Minibinder variants against an ImmA/IrrE family metallo-endopeptidase

The target was an ImmA/IrrE family metallo-endopeptidase from Nocardiaceae.

Target sequence, possibly a single domain: MRAAWTTDGIYLDRALGQAARRCALTHEIVHLERGPVPRNPVLAAAEERIVADIAARRLIPLRSLLDAFMWAKPTNHHDLADELWVDVPTLRIRLSGLDRHEVAELNRAIDRRWPWHID

Starting binder sequence: RRTREEMAAELVEQAMRLSERLRRAGASGEPESPPEDFGPEAFVLPPLAGGEAFDPEALFPLLPPDASEESIRRARRRIERVRRRLAR

Predicted starting complex, target first:
């Protein structure tokens, strides 16, 4: 567990790098905004996915992702996550959650950046 | 393009807005017990609810360790501006 909200406050593991602390705190904030997690394990897993998706979108707006592709290859997740100041798991969640319109906009931006079809 | 200082300040603002919302709602959630498997140097941030004002400087460990003094002053001013708006 990287972070927890407790009666003494929010605990963040000091072993986390600063990007991971930012992601962990955002994740806990989203939990607190949404209220208690269901006790049923299947429903709890679904809630965790929803929380992770909301946190990833908050941390990585589409504009930020578009801008990051100007500086890091889309296939290099470590460099891309560093540019966005998130951990790699958060970046992967954001990428897996792209909708059809977001994909189209990203592809147009990549094509403008590389008009000769070089990746 | 947002700097890391600006991104940290945005996170602090989110925490401050949530703290105010929870305070107005009467702090409805039950906190978890502290995790036993946290490392020996876990950070403890102040509670977001319970009637106490949130201390934005508790989030300074999120700032880059090489942040300039001017960047820190800008972040602190932005945090204070948000605090005033929330206090009305």

All structures and binding outcomes described here were computed, not measured.

The first variant carried Asp37Glu in a binder loop, and predicted affinity increased. Asp37 had only grazed target Met1, and the longer glutamate found no lasting partner, so its own contacts did not explain the gain. Nearby, binder Phe38 reached target Ala4, and binder Ala42 gained a backbone hydrogen bond to target Arg14. This variant became the reference, the design on which further replacements were made and judged.

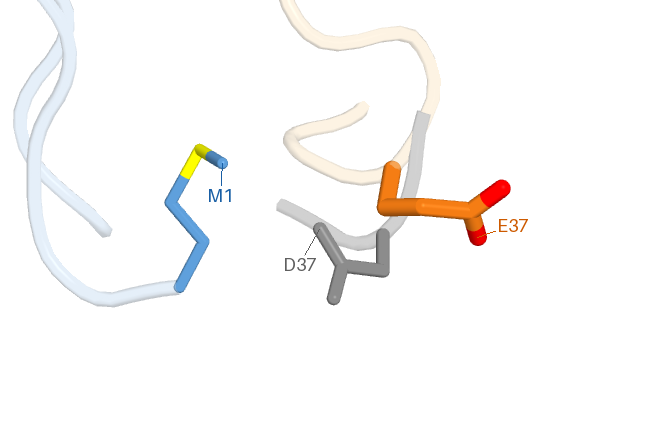
Asp37Glu near target Met1, with the old side chain gray, the new one orange and the target residue blue. Here and below, any dashes link polar atoms that lie close in one sampled model; the text goes by what most predictions agree on, which may be fewer bonds.

Met7Tyr, in the binder's first helix, was predicted to be severely damaging. Methionine had rested against target Arg22 and Trp85, whereas the tyrosine variant could not be placed reliably on the target. A rigid ring may not fit where a flexible chain did. The reference kept Met7.

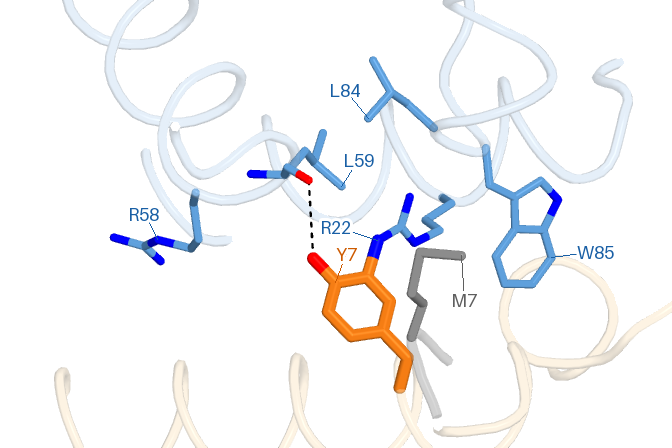
Met7Tyr among target Arg22, Arg58, Leu59, Leu84 and Trp85.

With Leu45Tyr/Pro64Leu, the modelled interaction got much stronger. In the binder's strand, residue 45 kept its backbone hydrogen bond with target Ile10, while its packing moved from target Leu25 to Ile10. Binder loop residue 64 touched target Trp85 both before and after, and binder Leu62 and Leu63 gained contacts with target Arg21, although the bond from binder Ala42 to target Arg14 was lost. The larger side chains may have covered hydrophobic surface better, but neither replacement could be credited separately. Both entered the reference.

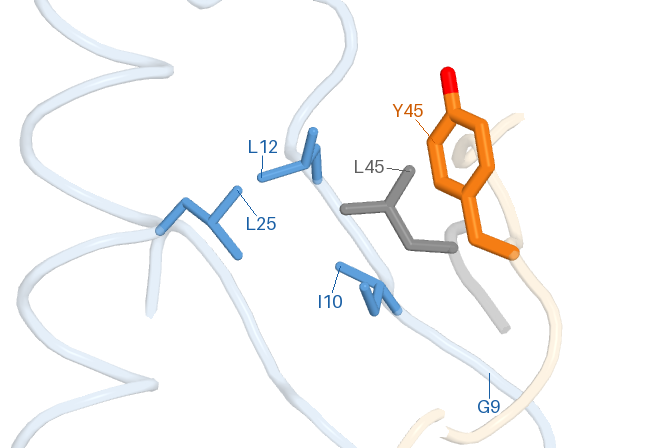
Leu45Tyr beside target Gly9, Ile10, Leu12 and Leu25.

Glu32Lys left predicted affinity about the same. Neither residue at this binder loop position held a steady contact with the target, which may be why reversing the charge mattered little. It was not kept.

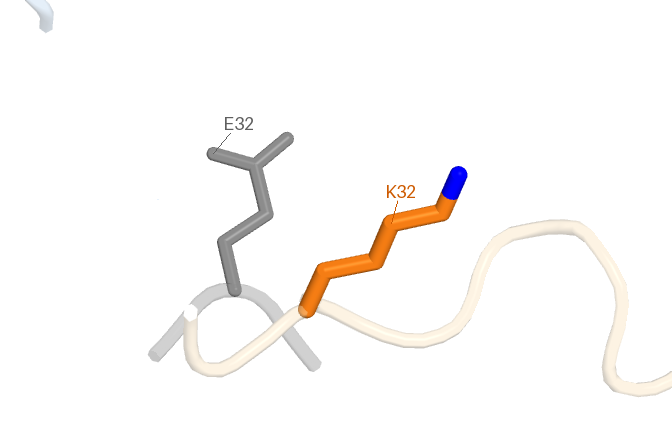
Glu32Lys, with no target residue near enough to draw.

Phe38Leu was predicted to be tolerated. In its binder loop, phenylalanine had spread over target Met1 through Ala4, Tyr11 and Asp13, while leucine reached only Met1, Arg2 and Tyr11. The ring's broader coverage apparently added little. The reference was unchanged.

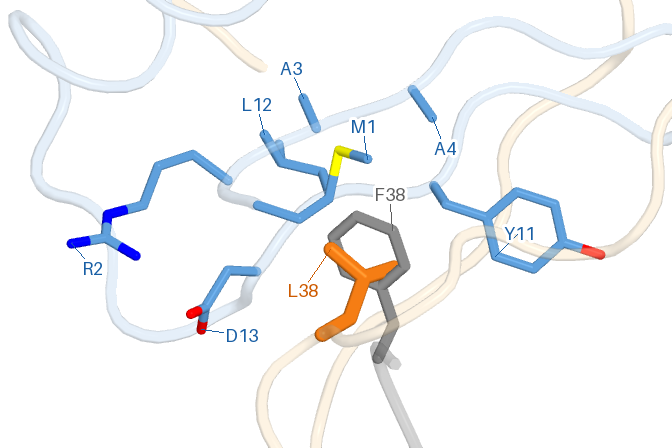
Phe38Leu against target Met1 through Ala4 and Tyr11 through Asp13.

Gly29Ser made no appreciable difference to predicted binding. The binder's loop glycine had no stable partner, and serine merely brushed target Leu32, probably too lightly to matter. Glycine stayed.

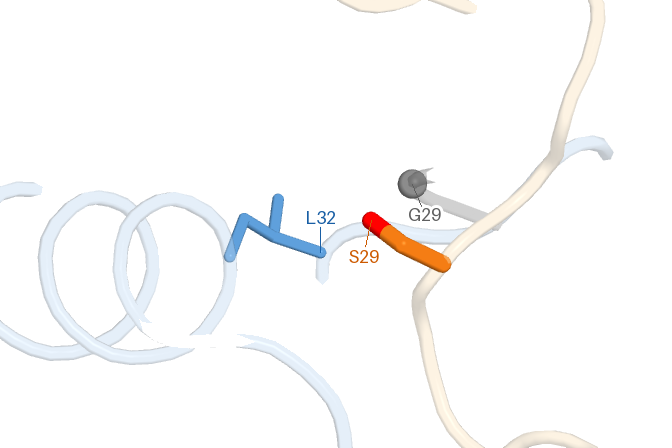
Gly29Ser near target Leu32.

For Arg2Met/Glu41Arg, both in binder loops, modelled affinity held level. Methionine removed a positive charge from the vicinity of target Arg22. Arg41 formed a salt bridge with target Asp13 and, like the glutamate, hydrogen-bonded through its backbone to target Arg14. Both changes looked electrostatically favorable, but water may have screened these charges. The pair was not adopted.

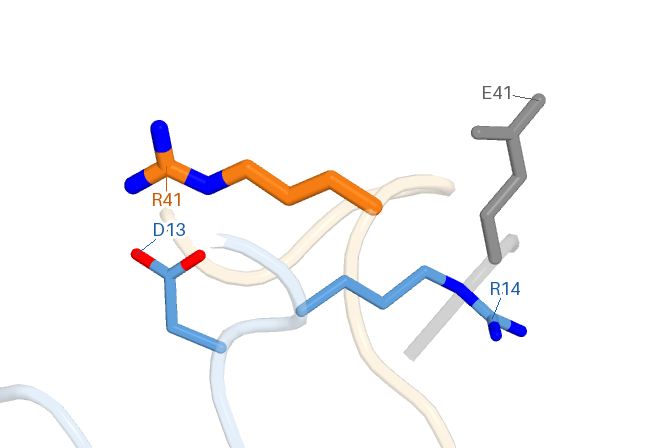
Glu41Arg beside target Asp13 and Arg14.

Phe38Val was predicted to be neutral. Of the patch that the binder's phenylalanine had covered, valine retained only target Tyr11, and binder Pro35 lost its contact with that tyrosine. This again suggested that a large side chain was dispensable here. The reference stood.

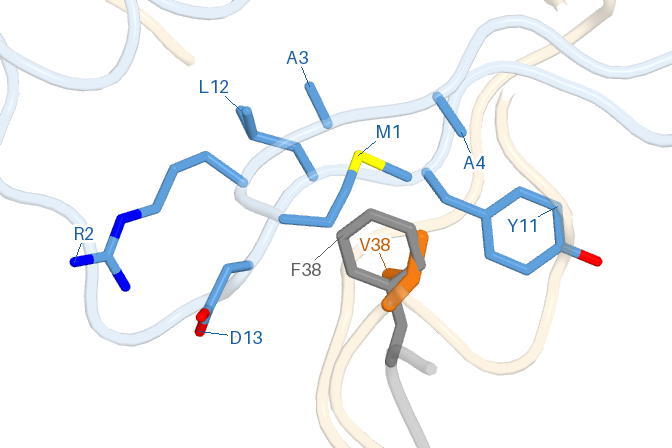
Phe38Val with target Met1 through Ala4 and Tyr11 through Asp13.

Predicted affinity hardly moved with Pro31Leu/Leu48Tyr, both in binder loops. Leu31 kept proline's contacts with target Trp5 and Thr6 and added target Leu32, while binder residue 48 moved from target Trp5 to Asp8. A backbone hydrogen bond appeared between binder Glu32 and target Thr7, but the one between binder Tyr45 and target Ile10 disappeared. Gains and losses may have cancelled, and neither replacement was kept.

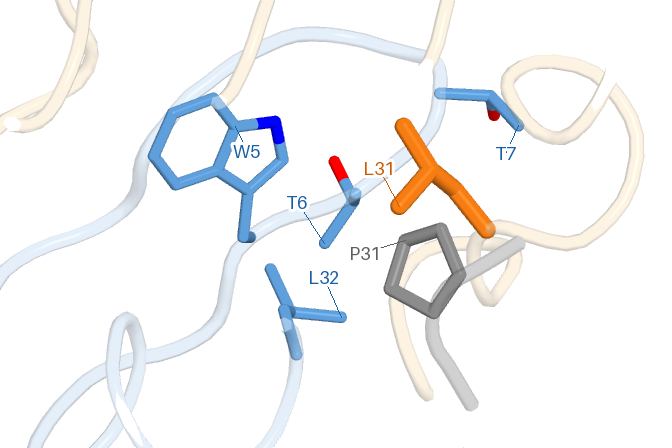
Pro31Leu near target Trp5, Thr6, Thr7 and Leu32.

Phe38Met/Ala42Met left the modelled interaction about as strong as before. Binder Met38 retained only target Tyr11. Binder Met42 lay against target Tyr11, Leu12 and Asp13, in a region that alanine had only skimmed. Redistributing bulk along this loop brought no evident benefit, and the pair was set aside.

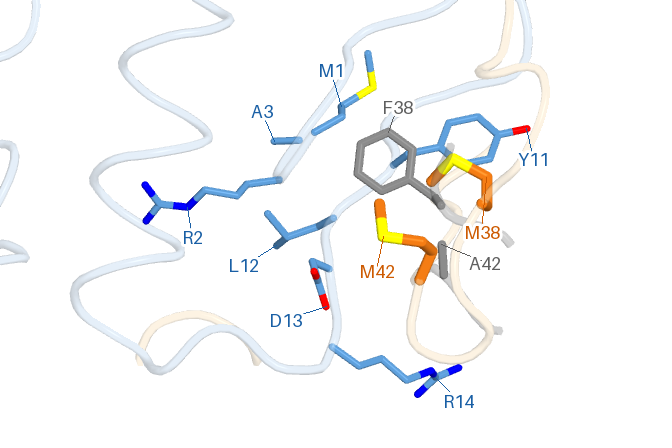
Phe38Met/Ala42Met alongside target Met1 through Ala3 and Tyr11 through Arg14.

Pro31Val was predicted to be tolerated, without advantage. This binder loop residue exchanged target Trp5 and Thr6 for Leu32, and binder Pro35 and Phe43 lost contact with target Tyr11 and Arg14, respectively. The loop seemed able to settle in different ways at similar cost. Proline remained.

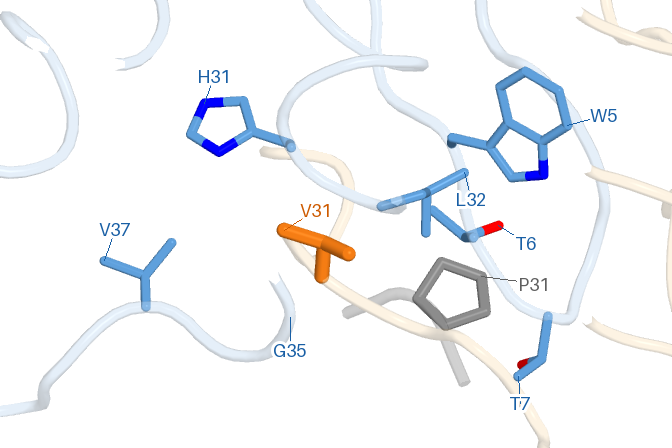
Pro31Val with nearby target residues including Trp5, Thr6, Thr7 and Leu32.

Pro46Ile, in the binder's strand, was predicted to boost binding. Proline, which lacks the backbone NH used in strand pairing, had made only glancing contact with target Gly9. Isoleucine took over the backbone hydrogen bonding with target Ile10 from binder Tyr45 and set its side chain against target Leu12 and Leu25. Binder Ala42 paired with the backbone of target Arg14, while binder Phe43 and Val44 lost their packing against target Arg14 and Tyr11, respectively. The strand appeared to have shifted register, and a branched, strand-favoring residue on a hydrophobic patch plausibly accounted for the gain. This variant became the reference.

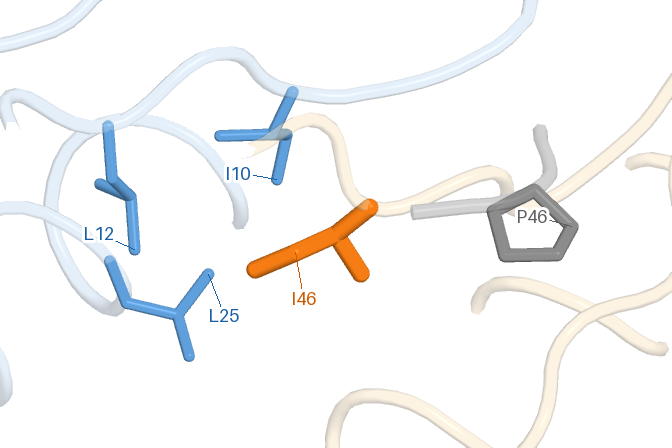
Pro46Ile by target Ile10, Leu12 and Leu25, with the old binder superimposed on the new pose.

With Arg21His/Pro31Asn, predicted affinity was essentially unchanged. Arg21, in the binder's first helix, had leaned on target Glu33 and hydrogen-bonded to its backbone, and histidine lost both interactions. Binder residue 31 had no persistent contact in either the current reference or the variant. The arginine's contacts thus seemed dispensable, but the pair was not carried forward.

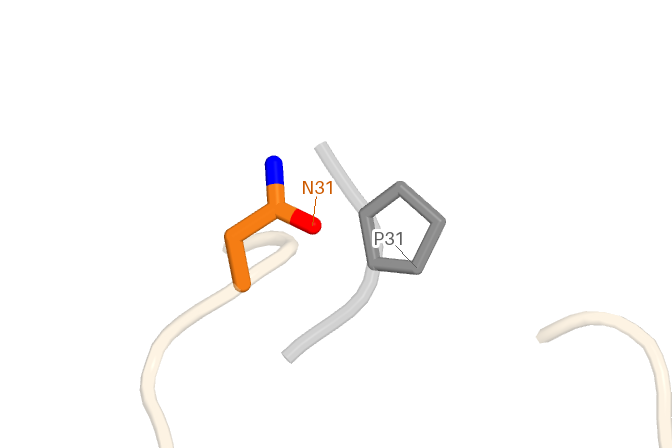
Pro31Asn, with the old binder overlaid on the new pose and no target residue close enough to show.

Leu18Ile/Leu64Phe was computed to bind about as well as the reference. Like leucine, Ile18 in the binder's first helix met target Ile29, Leu32 and Glu33, and binder Phe64 stayed on target Trp85. Both sites apparently accepted another hydrophobic shape. Added contacts, including a hydrogen bond from binder Asp66 to target Gln18, brought no net gain, and both leucines stayed.

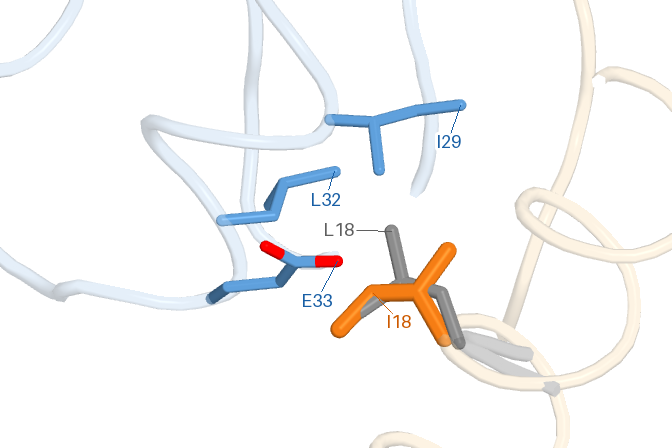
Leu18Ile against target Ile29, Leu32 and Glu33.

Ala15Met/Glu32Lys had little effect on predicted affinity. In the binder's first helix, alanine had scarcely reached target Ile29, whereas methionine contacted both Ile29 and Ile10. Binder Lys32 lost the hydrogen bond that glutamate made to target Thr7 in this reference. Binder Leu11, Gln14 and Leu18 also shed some packing, perhaps offsetting what methionine added. The reference was retained.

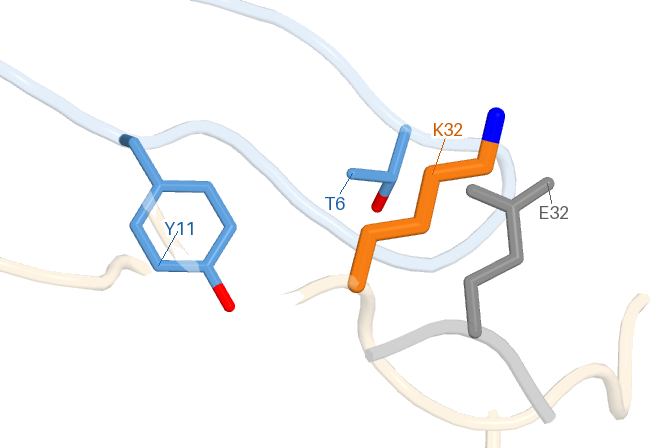
Glu32Lys near target Thr6 and Tyr11, with the old binder laid over the new pose.

Phe38Gly was predicted to be tolerated. Removing the binder side chain erased its contacts with target Met1, Ala3 and Tyr11. Together with the leucine and valine variants, this suggested that a residue can look well packed yet contribute little. Glycine was not adopted.

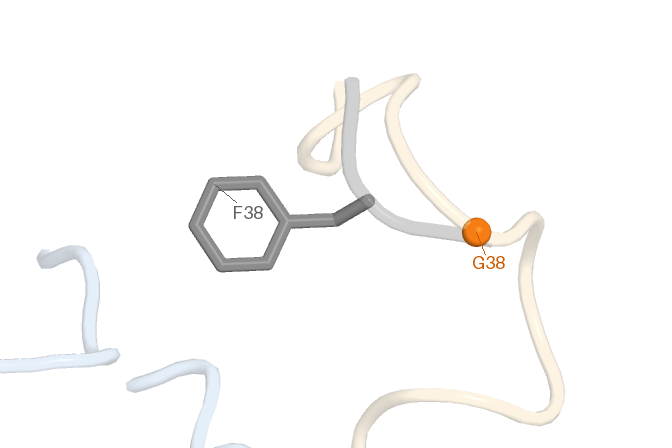
Phe38Gly, with the old binder superimposed on the new pose and no target residue within drawing range.

With Ala15Asn/Pro65Gln, predicted affinity fell sharply. Binder Asn15 lost alanine's light touch on target Ile29, while binder loop residue 65 stayed against target Gln18. Some backbone hydrogen bonds appeared elsewhere, but binder Leu11, Leu59 and Leu62 lost their packing against target Thr26, Leu25 and Arg21, respectively. A polar residue facing hydrophobic surface, or the loss of proline's rigidity, could have been responsible, and the variant did not separate the two. Neither was kept.

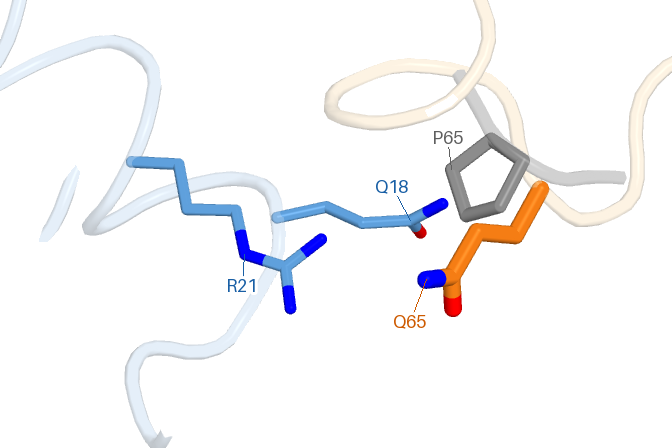
Pro65Gln beside target Gln18 and Arg21.

The best design overall carried Asp37Glu/Leu45Tyr/Pro46Ile/Pro64Leu. Its predicted binding was much stronger than that of the starting binder, and its interface was modelled with confidence.

Final binder sequence: RRTREEMAAELVEQAMRLSERLRRAGASGEPESPPEEFGPEAFVYIPLAGGEAFDPEALFPLLLPDASEESIRRARRRIERVRRRLAR

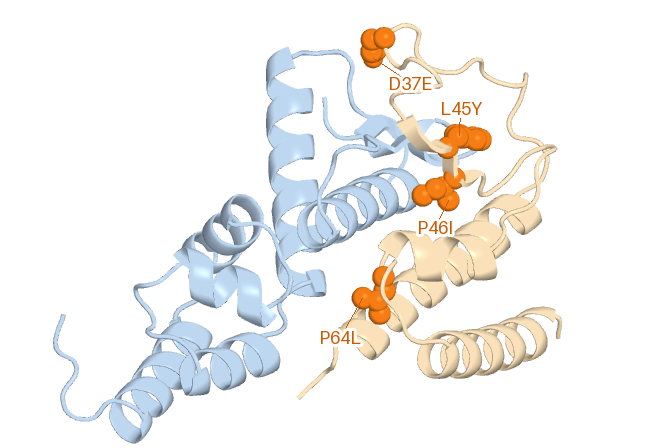
The whole final complex, with the target pale blue, the binder pale orange and the side chains that differ from the start as orange spheres.

The predictions favored a binder whose strand and flanking residues paired with the target backbone from Asp8 to Arg14. Binder position 46 was better served by a hydrophobic residue with a free backbone NH, reaching target Leu12 and Leu25, than by proline. Tyrosine at binder position 45 and leucine at 64 were favored as a pair, and phenylalanine also fitted at 64, against target Trp85. Glutamate was preferred to aspartate at binder position 37, for no clear structural reason.

Along the binder's first helix, the favored design placed flexible Met7 against target Arg22 and Trp85, with aliphatic side chains at 11 and 18 on the target helix running through Leu25 and Ile29. Binder Arg1 and Arg4 formed salt bridges with target Glu83 and Asp82, and binder Gln14 hydrogen-bonded to target Arg58, although these residues, like Leu11, were never varied. The predictions argued against tyrosine at binder position 7 and against combining asparagine at 15 with glutamine at 65, and they showed little to gain from the replacements tried at binder loop positions 29, 31, 32 and 38.